Designing a minibinder against a DUF2524 family protein

How do you bind a helical surface where oily side chains lie right beside charged ones? Nonpolar groups gain from being covered, while charges pay for losing their water unless a partner makes up for it. That was the problem posed by our target, a DUF2524 family protein from Bacillales, for a minibinder of 76 residues. All structures and binding effects here were computed, and none was measured.

The target sequence: MDKDHQGHKNFLEEQLQWCKEQDRILEEMNVKLHEMKRIAEYAREHELNSAEINELNGQLNELRREVHFLEKQLRSVVH

The starting binder: NKTPAEQVAFGFLNAMLPLAARTESPTERYKILRIALDVFELLPPDKDDPEYRRTQAALARGLAEAEREIAEEAAQ

Here is the predicted structure of the unmutated complex.
């Protein structure tokens, strides 16, 4: 029955697409996590005043929110 | 009593540890904790600071648990 073969093929194609999207999101999260790590390294490498620390904390918080958004996309169930 | 660099590092760690705890995949959780450990190692040791001790313990426990779970999945 062609419907059974088409159903299995469609399911597998959807699973492949889901895996590709999960991989894309994970890679983007990894990039942002490393950007956050670089901020911490910069703060260690320099003697920063209060204004500079507030700026770095602002950048860190923005990246944290972006990572949280990506985390929510990972938890979305297409199927 | 924390230096500016320590404040930034703990800000990062306070974001990373909850993220790792919510991450179901032990492989992905390990990656997150490994990045967190790299930043934690930027801190001078401070065994008198409860936040330092709690963070060190949380990282050690989380990495050990993730490694055990990865090994269990590889045995499937």
């Amino acid at each position: 029955m062609d419907k059974d073969h088409q159903g299995h093929k469609n399911f597998l194609e959807e699973q492949l697409q889901w895996c590709k999207e999960q991989d894309r999101i994970l890679e983007e999260m990894n990039v942002k996590l490393h950007e956050m790590k670089r901020i911490a390294e910069y703060a260690r490498e320099h003697e920063l005043n209060s204004a500079e620390i507030n700026e770095l904390n602002g950048q860190l918080n923005e990246l944290r929110r972006e990572v949280h958004f990506l985390e929510k996309q990972l938890r979305s169930v297409v199927h | 009593n924390k230096t500016p660099a320590e404040q930034v590092a703990f800000g990062f760690l306070n974001a990373m540890l909850p993220l790792a705890a919510r991450t179901e995949s032990p492989t992905e959780r390990y990656k997150i904790l490994r990045i967190a450990l790299d930043v934690f190692e930027l801190l001078p040791p401070d065994k008198d600071d409860p936040e330092y001790r709690r963070t060190q313990a949380a990282l050690a426990r989380g990495l050990a648990e993730a490694e055990r779970e990865i090994a269990e999945e590889a045995a499937q």

In trial 1, with V8F/M16I/R22T applied to the starting binder, predicted binding was greatly reduced. All three sites lay on the binder's first helix. V8 had rested against target I39, A40 and A43, M16 against target L33, and R22 had formed a salt bridge with target E71. The variant could not be placed reliably. Crowding by the larger phenylalanine was one possible cause, but the changes could not be separated.

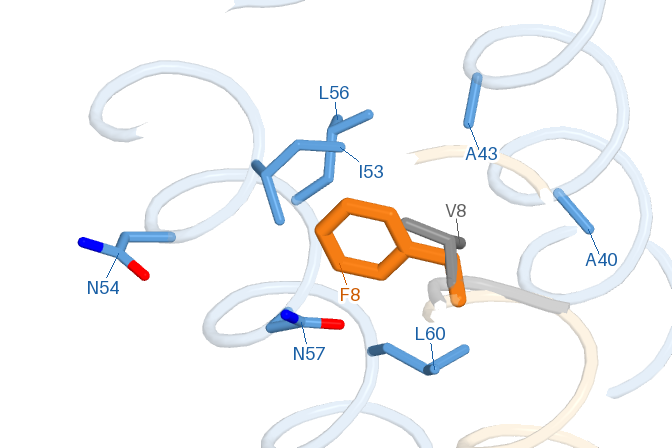
V8F laid onto the earlier pose near target A40, A43, I53 and L60, with the old side chain gray, the new one orange and target residues blue. Only one of the repeated predictions is pictured each time, with dashes for its possible hydrogen bonds; a bond that most other predictions lack is treated as absent in the text.

Once D38Q was made in trial 2, the binder was expected to grip more loosely than the starting design. D38, on its second helix, had formed a salt bridge with target K37. No dependable pose emerged for the variant, but glutamine is uncharged, so the loss of that pairing was a reasonable explanation.

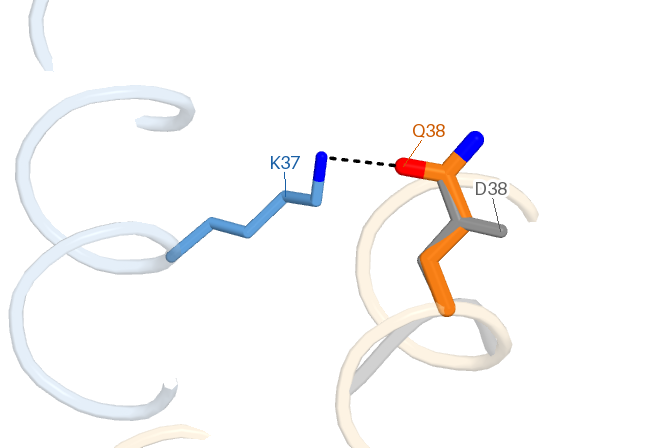
D38Q beside target K37.

Trial 3 compared I35S with the starting design, and the better predicted binder was the starting design, by far. Binder I35, on the second helix, had nestled against target L33, H34 and K37. The serine's position was uncertain, but such a small, polar group probably could not cover the leucine and the carbon-rich parts of its neighbors.

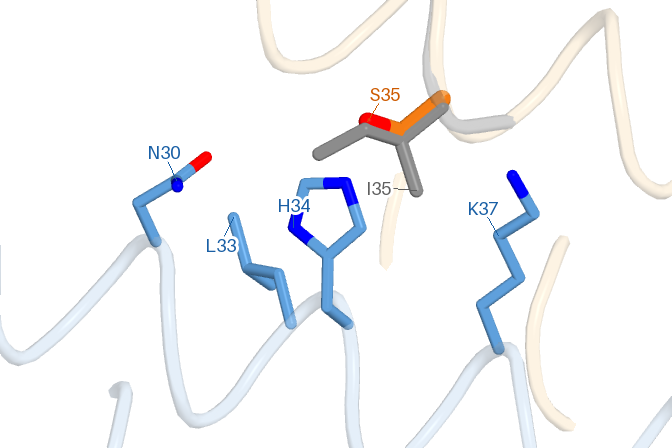
I35S laid onto the earlier pose, with target N30, L33, H34 and K37.

In trial 4, variant L19N was predicted to lower affinity sharply. From the first helix, binder L19 had reached target L33, V67 and E71. The variant had no trustworthy bound arrangement. I would infer that an amide, which needs hydrogen-bond partners when buried, was poorly suited to a spot between leucine and valine.

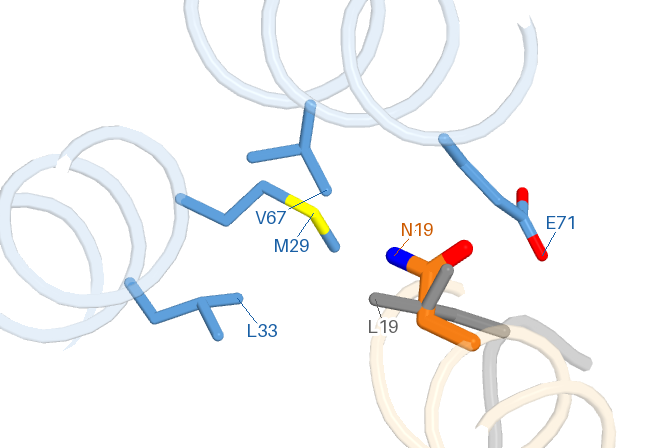
L19N among target M29, L33, V67 and E71.

Following L42D in trial 5, the binder was predicted to bind much more strongly. The leucine, on the second helix, had lain against target A40, E41 and R44. Aspartate kept only the R44 contact but added a salt bridge to it, which plausibly accounted for the gain. Nearby, target A40 exchanged its contact with binder V8 for one with binder F12. This became the best design so far, and D42 was carried forward.

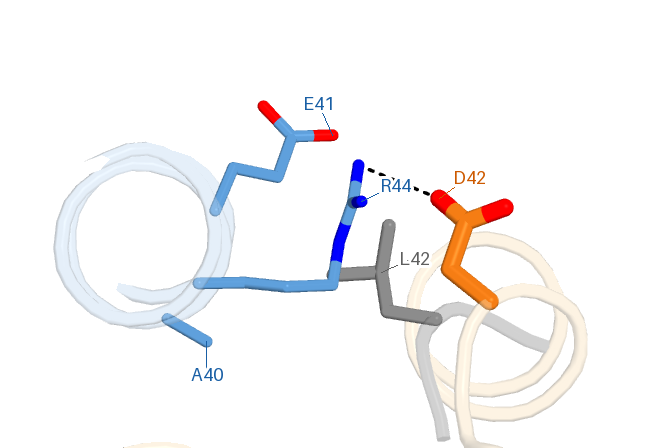
L42D with target A40, E41 and R44.

In trial 6, P4T/V8E/E28G was computed to be highly unfavorable for binding. On the first helix, binder P4 had touched target I53, and V8 target A43 and I53. On the second, E28 had met target L26. The new contacts could not be assigned. A charge in the nonpolar surroundings of V8 may have been costly, and glycine can loosen a helix, but neither change was isolated.

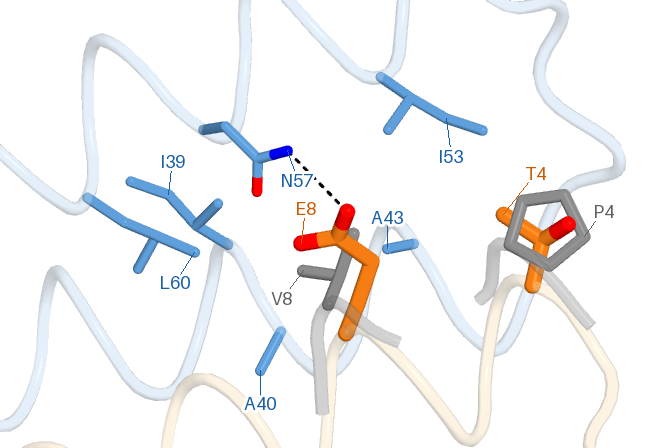
V8E and P4T near target I39, A40, A43 and I53.

With A5F/Q7N/D42L applied in trial 7, modelled binding fell far below that of the best design so far. On the first helix, F5 leaned on target A43 and R44, which alanine had only grazed, and N7 made a hydrogen bond to target N57 where glutamine had had no lasting contact. Binder L42 still touched target R44, without the salt bridge. Undoing the earlier gain probably contributed, and the added contacts evidently did not rescue the variant.

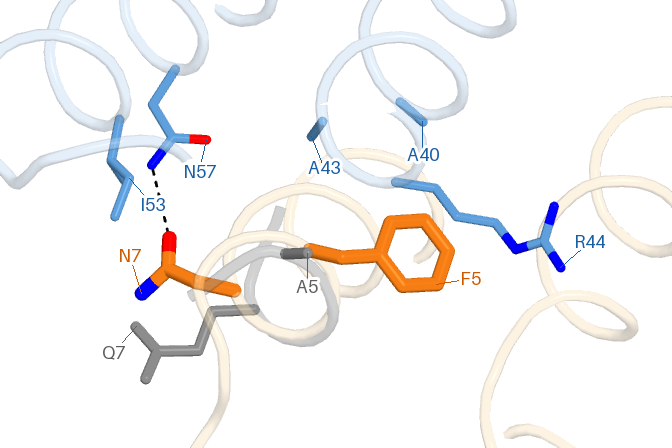
A5F and Q7N with target A43, R44, I53 and N57.

Once D38G was made in trial 8, the predicted grip was looser than that of the best design so far. Aspartate had both touched target K37 and paired with its charge, whereas glycine made no persistent contact. Together with the glutamine result, this suggested that the negative charge mattered here.

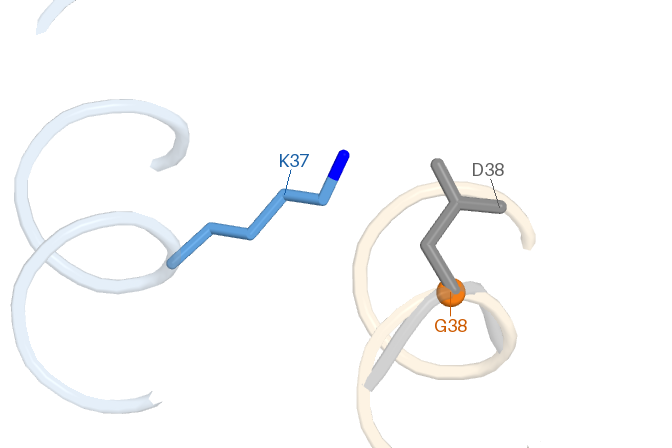
D38G beside target K37.

Trial 9 set F12I/A15F/D42L against the best design so far, and the better predicted binder was the variant. On the first helix, I12 kept the phenylalanine's contacts with target M36, A40 and L60, but let go of K37. Binder A15 had reached only target R64, while F15 also covered M36 and V67. Binder L42 gave up the salt bridge and again lay against target A40, E41 and R44.

Elsewhere, binder A5, V8 and M16 gained contact with target R44, A40 and M36 respectively, while binder V8 lost target I53 and binder V39 lost target A40. Moving the aromatic bulk about one turn along the helix may have filled the nonpolar surface better, although neither I12 nor F15 could be credited alone. All three changes were carried forward.

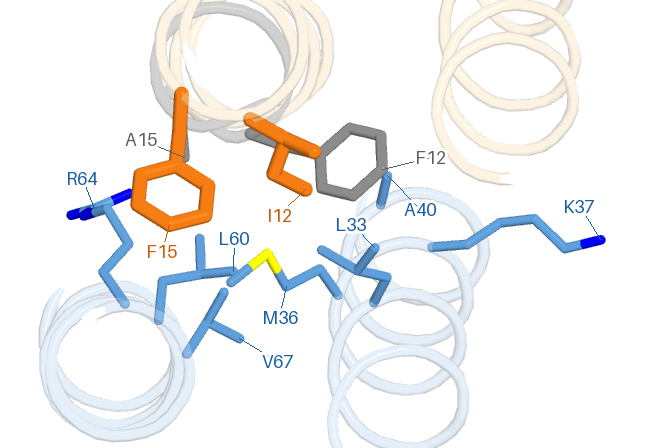
F12I and A15F with target M36, K37, A40, L60, R64 and V67.

In trial 10, variant G11L/E28D/I32K was predicted to preserve affinity. On the first helix, G11 had skimmed target R64, and leucine merely brushed N57, L60 and R64. On the second, D28 still met target L26, and K32 met target L33 as isoleucine had, perhaps through its long carbon chain. None of these changes was kept.

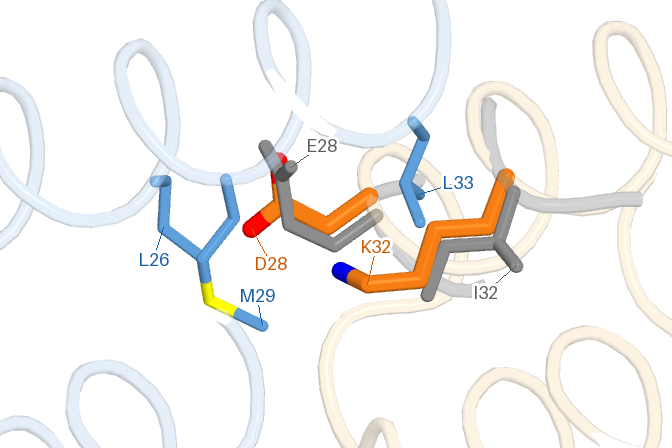
I32K and E28D near target L26, M29 and L33.

Following F15Y in trial 11, the binder was expected to bind about as strongly as before. Tyrosine covered the same target residues, M36, R64 and V67, and binder R22 gained closer contact with target E71. The ring seemed to do the work, with the hydroxyl tolerated, and F15 stayed.

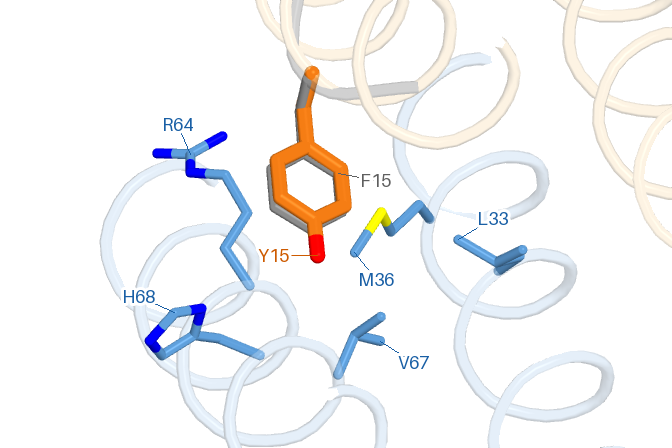
F15Y with target M36, R64, V67 and H68.

In trial 12, R22H was roughly neutral for computed binding. Arginine had formed a salt bridge with target E71, but had also sat near the positive charge of target R75. Histidine made only glancing contact with either. Perhaps an attraction and a repulsion were removed together. The best design so far retained R22.

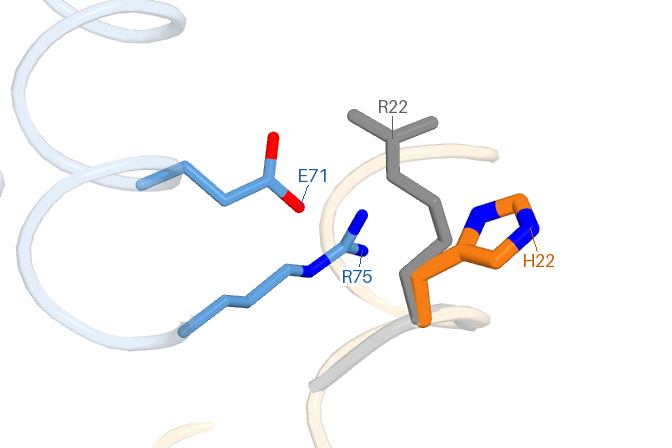
R22H beside target E71 and R75.

With V8I/D38E/T55I applied in trial 13, predicted binding was maintained. Binder V8 had touched target A40 and A43, while isoleucine touched A40, L56 and L60, and binder A5 lost target R44. E38 preserved the salt bridge to target K37, consistent with charge mattering more than length there. Position 55, on the binder's third helix, had no regular target contact either way. The changes were not adopted.

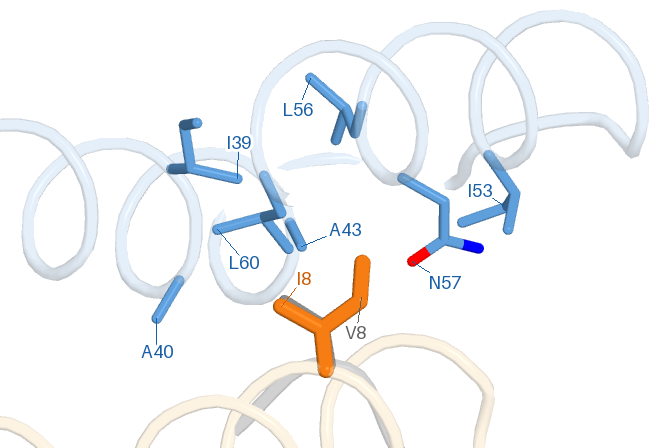
V8I among target A40, A43, L56 and L60.

Once F15Y/E28D/I35Y was made in trial 14, the binder was predicted to hold on more loosely than the best design so far. Y15 and D28 kept their predecessors' contacts, and binder R22 again pressed against target E71. Y35 retained target L33 and H34, lost K37, and reached N30, hydrogen-bonding to its backbone. Since the other two changes had appeared in neutral variants, I35Y was the likeliest cause, though it was not tested alone. A long, flat ring may have fitted less well than compact isoleucine.

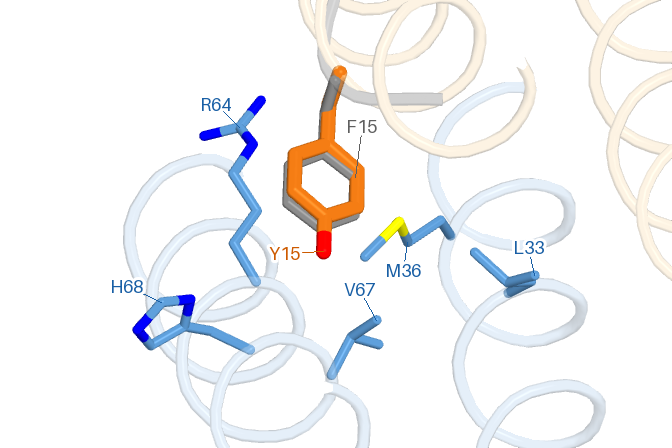
F15Y near target L33, M36, R64 and V67.

Trial 15 compared R22E with the best design so far, and neither was clearly the better predicted binder. Glutamate replaced the salt bridge to target E71 with a like-charge encounter, and binder A5 lost target R44. These contacts did not explain the unchanged outcome, and R22 remained.

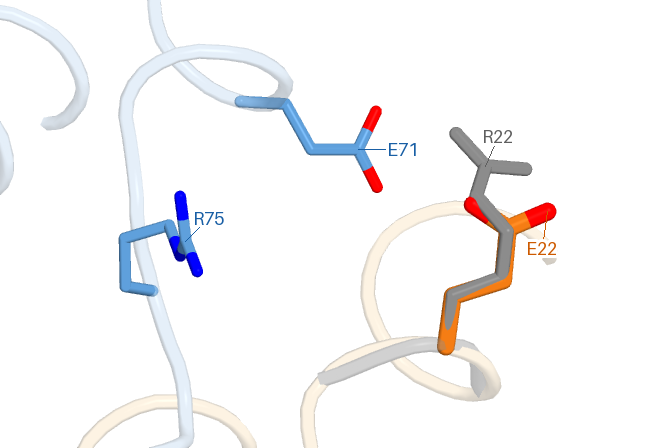
R22E beside target E71 and R75.

In trial 16, variant A5S was modelled as affinity-preserving. Serine lay against target A43 and R44 just as alanine had, suggesting that this spot early in the first helix accepted a small side chain of either polarity. Alanine was retained.

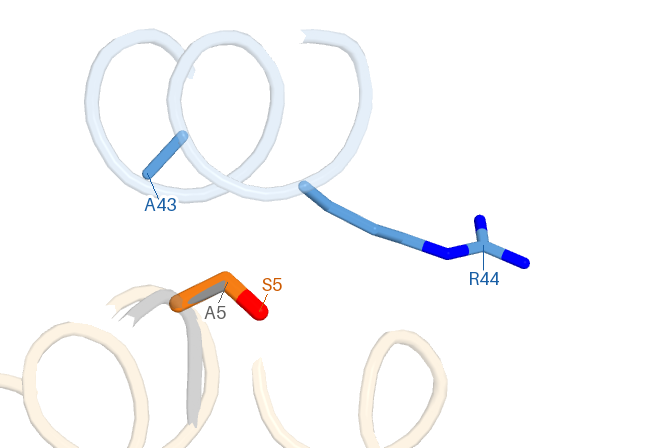
A5S with target A43 and R44.

In trial 17, E6Q/T55I/R61E was predicted to be about neutral for binding. Binder position 6 lay on the first helix, and 55 and 61 on the third. None engaged the target consistently before or after, which was presumably why even a charge reversal made little difference. These changes were left behind.

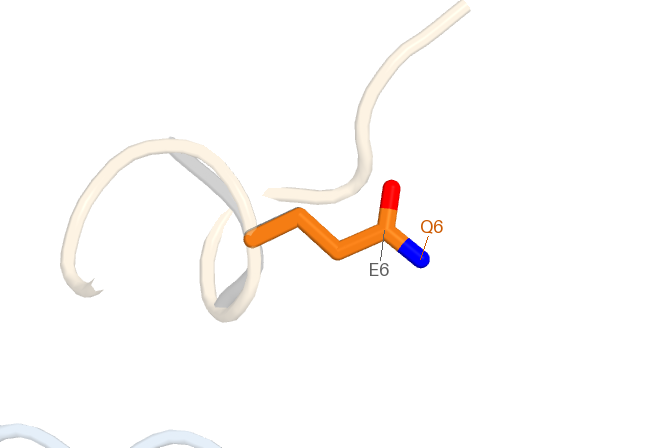
E6Q, with no target residue close enough to be drawn.

The best design overall was therefore the one from trial 9. Because position 42 had returned to leucine, it differed from the start only by F12I/A15F. Its interface was modelled with confidence, and its predicted binding was far better than that of the starting design.

Its sequence: NKTPAEQVAFGILNFMLPLAARTESPTERYKILRIALDVFELLPPDKDDPEYRRTQAALARGLAEAEREIAEEAAQ

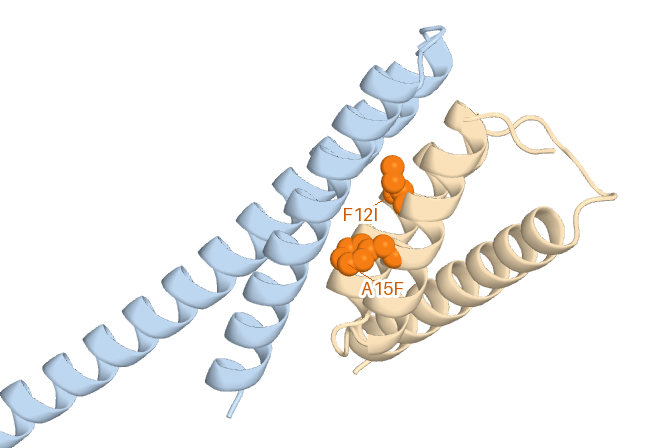
The whole final complex, with the target pale blue, the binder pale orange and the side chains changed by F12I/A15F as orange spheres.

So what did this target want from a binder? The predictions favored a nonpolar stripe along the first helix, made of V8, I12, F15, M16 and L19, covering target L33, M36, A40, L60 and V67. Isoleucine at 12 was favored in combination with an aromatic ring at 15, where phenylalanine and tyrosine served about equally. On the second helix, they favored isoleucine at 35 against target L33, H34 and K37, and an acidic side chain at 38 to pair with that lysine. Aspartate at binder position 42, facing target R44, was strongly favored in the starting design, but was never tried alongside I12 and F15.

The predictions allowed alanine or serine at binder position 5 and either charge at 22, and were indifferent to the changes tried on the third helix. They argued against small polar replacements at 19 and 35 and against removing the charge at 38. More tentatively, because those changes came in groups, they argued against a large ring at 35 and against either a charge or a ring at 8.